Tuning a minibinder against a GAF domain-containing protein

The starting design is a 93-residue minibinder that lays three helices against a GAF domain-containing protein from Burkholderiales.

Target sequence: MFGQRLFTVLAYDATSSRLGRLHSNRPDINPVGGMKRVTQSRWAEQVLHRGEIFRGSTRDDLQAVFSEYEVLWSIGCESVLNIPVRNAGITLGTLNLLDEAGRYDRADLDLAFVFAQLTVSTMEVQARQMRARDEPGRLEQV

Starting design: NKKEKFIKLLKLIVAFGYEMRIIDEDDDDDDDDEEQELIKKQLKAVIKLLKFVDKMEDDPDEMKEIKKLLKKYAEEENEAILKKMEKFIDFDD

The predicted pose of the binder on its target:
């Protein structure tokens, strides 16, 4: 239900449209500390704007969403659950689970949101700090 | 015993979130190191909880109890956020 072949945590600041990776259990392929500027996409609209969980069940679902899909495939990631962390209707970050194909097909989405709720304080602090930083650093698009 | 360990992890997650907000208010260079340590501790506890739930997914009665506990402590986290925002308003001394 909540497999963790790859587990990452991102902070998101809606004001600056930036994502920052706070954690990865595979930092060799997902470096911690980088920031991305979020561009318009169906994923960003669904997960970041509307605050809805994204569930991808197949390799093709990852390819449709993630530019790094080949790296994800190479470590056996063929499915995804992106869980928005929200407070007062504002998205502050995401918890991201990736594993074998179909791994999240029966995941309890209400329970997934509860896990996200447990991290709201951390995400809010980190998102605020991202907004306060005026860095010209390199940004990747999602 | 299993339940006690589960509840302990939930309490740690909430406590680490509260500590994160306290450190953020201080705003000095030592905050960055303390914040990263708290993030690691909180996420380690979250990872353990996710593994607990994953091991129990085939037991419907146990899953119902787990959901109840998680919802209870998620509500406590929300309350802690509200209290912290009031503290921000009252910080001038």

The binder sits mainly along a helical stretch of the target. Its first helix covers target L118, T122 and V125, and its third meets target L111, F115 and V120. Its second runs from target Q129, past the strand residues V9 and F7, to target M1 and F2.

All structures and effects on binding here are computed estimates, not measurements. Each variant is made from the running best, and mutations always refer to the binder.

Q: Is I39F with I81H an upgrade over the starting design?

A: Yes, it is a predicted upgrade, and both mutations are kept. In helix 2, I39 meets only target Q126, while the larger F39 also reaches target V9 and L22. In helix 3, H81 keeps the contact with target V120, adds N87 and E124, and hydrogen-bonds to target S121. Either extra hydrophobic cover or a better polar match could explain the gain.

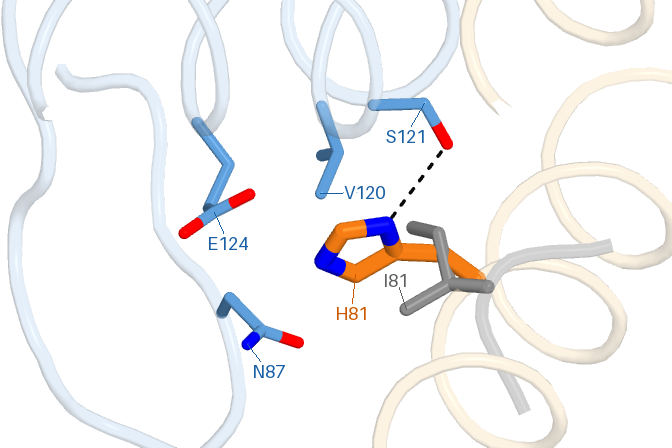
I81H beside target N87, V120, S121 and E124, with the old side chain gray, the new one orange and target residues blue. The close-ups each come from a single predicted structure, whose polar contacts are dashed; the text counts only contacts that most of the models share.

Q: Are G17A, L50Q and E77K together favourable for binding?

A: No, they are predicted to be strongly unfavourable and are dropped. L50 lies against target F2, Q4 and F115. Q50 keeps only the two rings, probably a poor setting for a polar amide. Positions 17 and 77 only graze the target before and after, though binder L10 and R21 lose their hold on target L118 and S121.

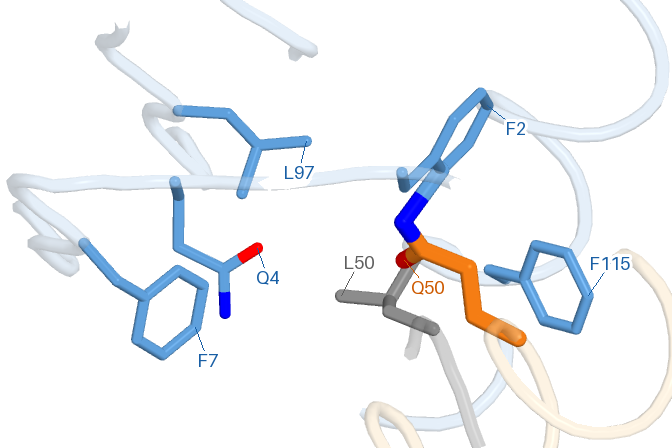
L50Q among target F2, Q4, F7, L97 and F115.

Q: What is the expected outcome of E35A, L50D and A74I?

A: Binding is expected to be impaired, so the running best stands. A35 gives up a hydrogen bond to target Q129, while I74 adds contact with target V114. D50 hydrogen-bonds to the backbone of target M1 and F2, but placing a charge beside aromatic rings may cost more than those bonds return.

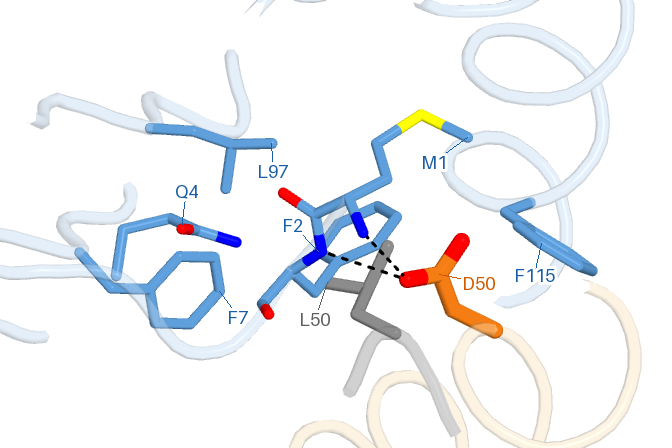
L50D with target M1, F2, Q4, F7, L97 and F115.

Q: How does the D24E, L49P, M85E variant bind compared with the running best?

A: It is predicted to bind far more weakly and is discarded. Beforehand, D24 forms a salt bridge with target R128, L49 rests on target F115, and M85 skims target E124. The variant cannot be placed reliably, so its contacts are unknown. Proline lacks the backbone hydrogen a helix needs, making disruption of helix 2 plausible.

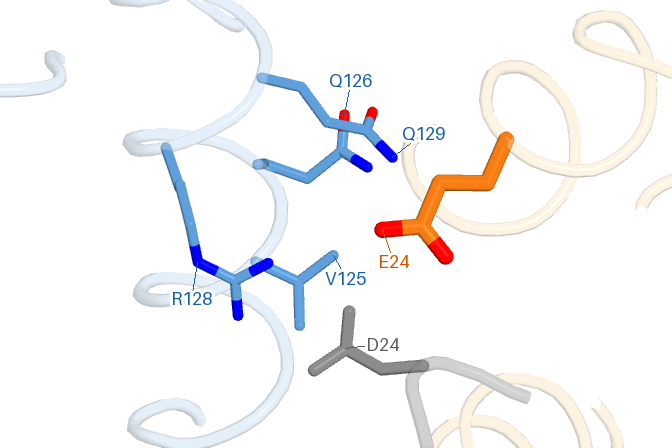
D24E laid onto the earlier design's pose, near target V125, Q126, R128 and Q129.

Q: Do D27T, D32P and E35K upgrade the running best?

A: Yes, they are a modelled upgrade, and all carry forward. Loop position 27 has no lasting target contact either way. D32 and E35 both lose hydrogen bonds to target Q129, leaving P32 brushing it and K35 lying against target V125 and Q129. These contacts do not explain the gain, though thinning a very acidic binder stretch may help.

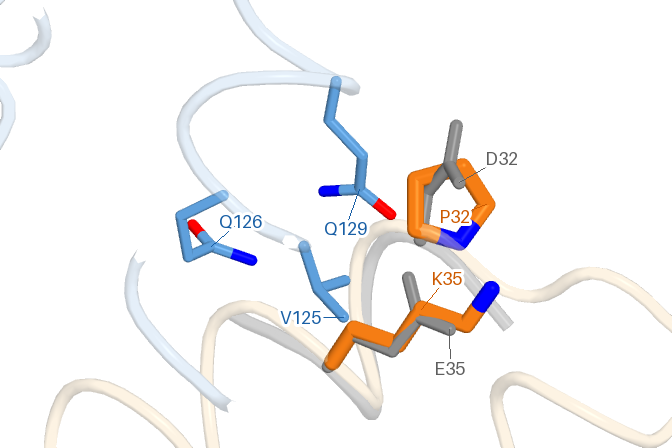
E35K and D32P near target V125, Q126 and Q129.

Q: Is V46L with L70S a favourable change?

A: Yes, it is predicted to be favourable, and both are kept. V46 lightly touches target F115 and T119, and L46 extends that reach to target F7 and L95, perhaps filling hydrophobic space. The smaller S70 loses target L111 but stays on F115. Elsewhere, binder E77 and H81 gain hydrogen bonds.

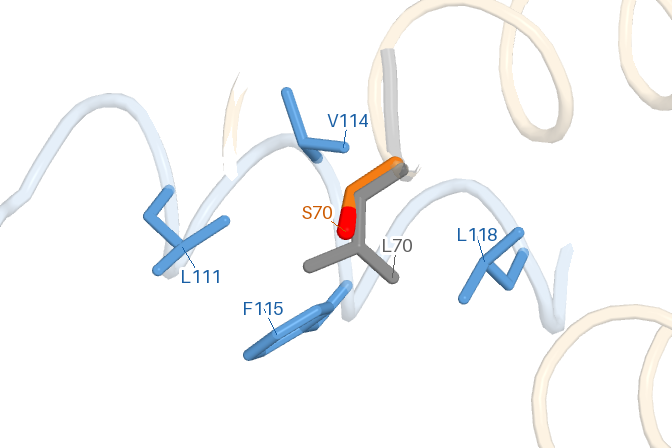
L70S beside target L111, V114, F115 and L118.

Q: What outcome is expected from I66V with M85K?

A: The prediction is impaired binding, and neither is kept. V66 settles against target L111, and K85 turns a glancing contact with target E124 into a salt bridge. Both look helpful, so they leave the decline unexplained, although binder D54 does lose its packing against target F2.

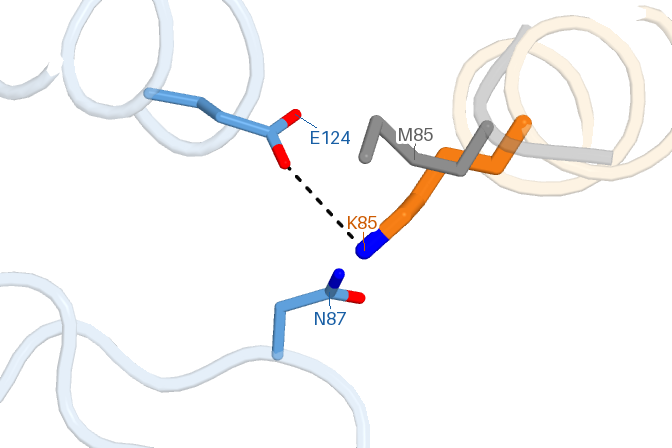
M85K near target N87 and E124.

Q: How does the I47L, L50M, K84Y variant compare?

A: It is modelled to bind more tightly and becomes the running best. L47 stays on target F7. M50 keeps target F2 and F115 and trades Q4 for L97, suggesting that flexible methionine suits this hydrophobic patch. Y84 makes no lasting contact but removes a positive charge near target R128, which may also contribute.

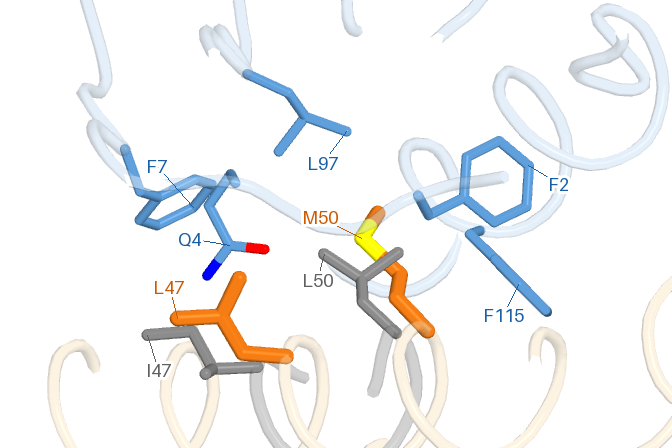
L50M and I47L among target F2, Q4, F7, L97 and F115.

Q: Are G17A, E25L and I66V an upgrade?

A: No, they are a predicted sideways move and are left behind. A17, like glycine, skims target S121 and T122, and now also L118. Position 25 stays off the interface, and V66 just reaches target L111. This hints that G17A and I66V are not the main causes of the earlier declines.

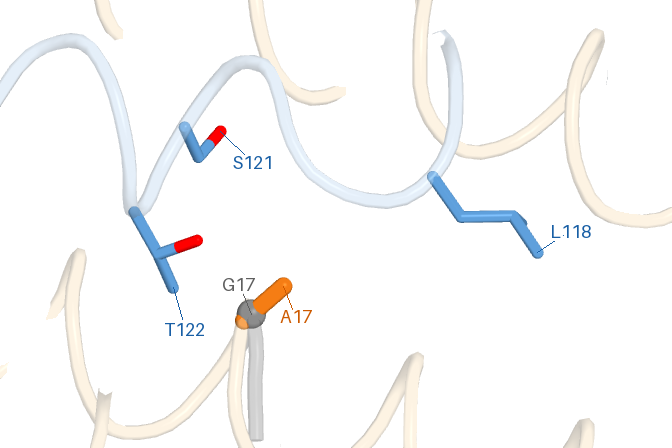
G17A beside target L118, S121 and T122.

Q: Would F16Y with D28G be favourable?

A: The pair is computed to be neutral and is not kept. Either ring at position 16 only grazes target T122, and G28 in the loop gains just a faint touch on target Q129. Both positions seem peripheral.

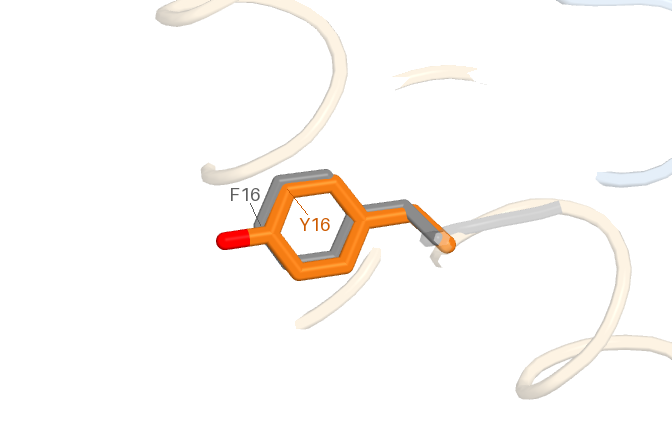
F16Y, with no target residue close enough to be drawn.

Q: What is the expected outcome of I13F with Q36T?

A: Binding is expected to suffer, so both are dropped. I13 sits on target L118. F13 adds target T119, but binder L10 loses L118, so the ring may crowd its neighbour. Position 36 remains marginal near target Q126, and binder P32 slips off target Q129.

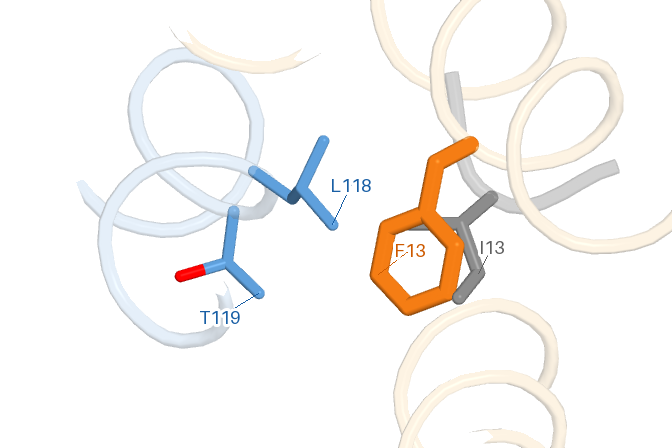
I13F against target L118 and T119.

Q: How does the P32V, Q36K, N78Q variant bind?

A: It is predicted to bind much like the running best, which stays. V32 preserves the contact with target Q129, and K36 still only skims target Q126. Q78 keeps one hydrogen bond to target Q117 and swaps the bond to its backbone for packing, perhaps an even trade.

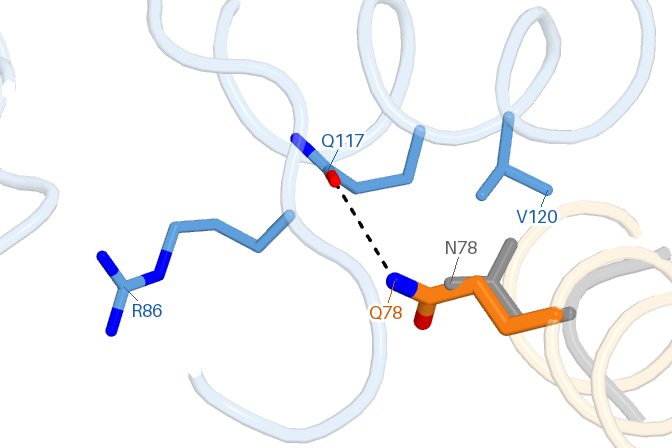
N78Q near target R86, Q117 and V120.

Q: Is Q36K with D92N an upgrade?

A: No, it is a modelled sideways move and is not adopted. K36 adds only faint contacts with target L22 and V32, probably too slight to matter. Position 92, in the tail, has no steady partner on the target in either form.

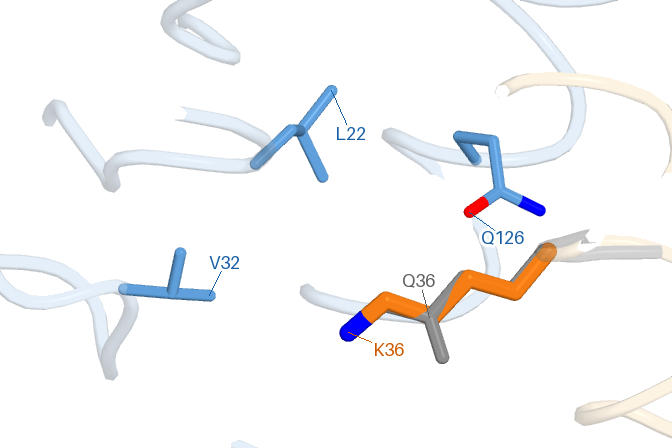
Q36K near target L22, V32 and Q126.

Q: Is Q36K with K40E favourable?

A: It is predicted to be neither favourable nor harmful, and the running best stands. K36 now hydrogen-bonds to the backbone of target L22, and E40 to target H23, which K40 only brushes. These bonds may simply replace bonds to water.

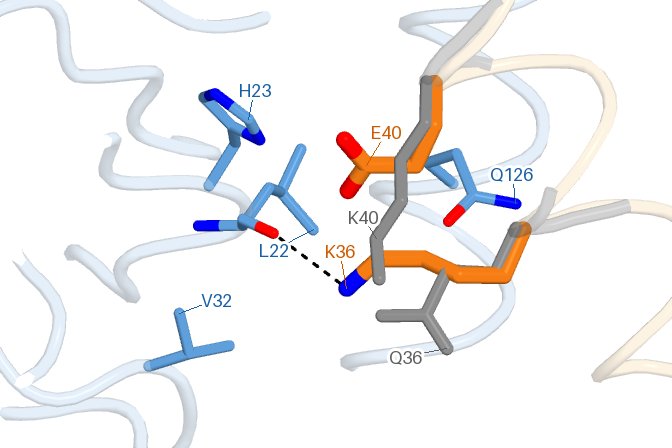
Q36K and K40E with target L22, H23, V32 and Q126.

Q: What outcome is expected from L46A with L49P?

A: Predicted binding is severely impaired, and both are rejected. The two leucines rest on target F115. A46 no longer reaches it, while P49 keeps the contact but may distort helix 2. Both variants containing L49P fare very poorly, though neither isolates it.

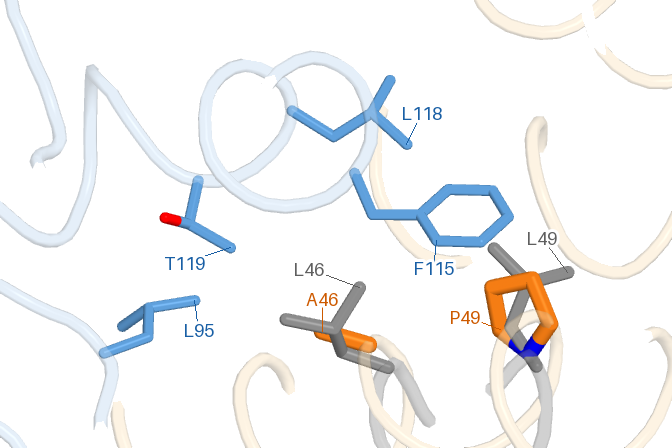
L46A and L49P beside target L95, F115, L118 and T119.

Q: How does the E76M, E86K variant compare with the running best?

A: It is computed to bind about equally well and is not kept. Neither helix 3 position holds a target contact before or after, which probably explains the indifference.

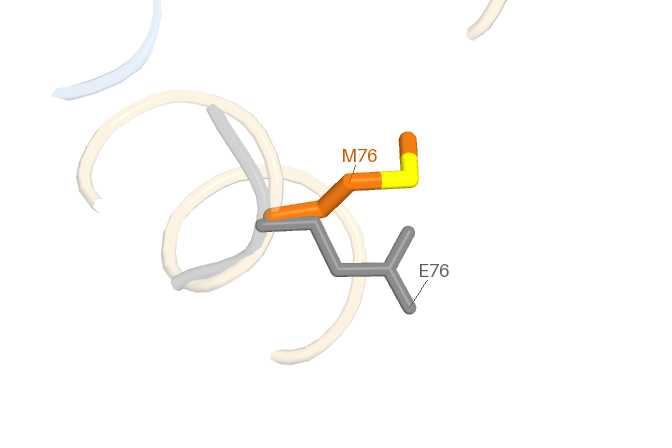
E76M, with no target residue near enough to be drawn.

The overall best carries D27T, D32P, E35K, I39F, V46L, I47L, L50M, L70S, I81H and K84Y. It is predicted to bind far better than the starting design, with a confidently modelled interface.

Final design: NKKEKFIKLLKLIVAFGYEMRIIDEDTDDDDPDEKQELFKKQLKALLKLMKFVDKMEDDPDEMKEIKKLSKKYAEEENEAHLKYMEKFIDFDD

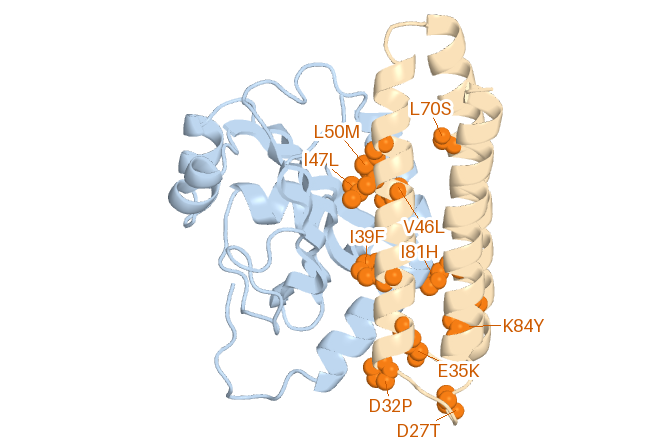
The whole final complex, with the target pale blue, the binder pale orange and side chains that differ from the start as orange spheres.

The predictions favor a hydrophobic face on an unbroken helix 2. Binder L46, L49, M50 and V53 gather around target F115, binder L43 and L47 cover target F7, and the large ring of binder F39 reaches target V9 and L22. On helix 1, they favor aliphatic L10 and I13 against target L118, with binder M20 on target T122 and V125.

Around this core, the favored design uses polar side chains. Binder R21 and H81 hydrogen-bond to target S121, Q42 to target T122, N78 to target Q117, and D54 and E57 to the backbone at the target's N-terminus. Binder D24 and K67 form salt bridges with target R128 and D108. Further polar contacts at the rim do not reliably help.

Since mutations come in groups, the cautions are inferences. The predictions favor avoiding proline at binder position 49, glutamine or aspartate at 50, a very small side chain at 46 and a bulky ring at 13.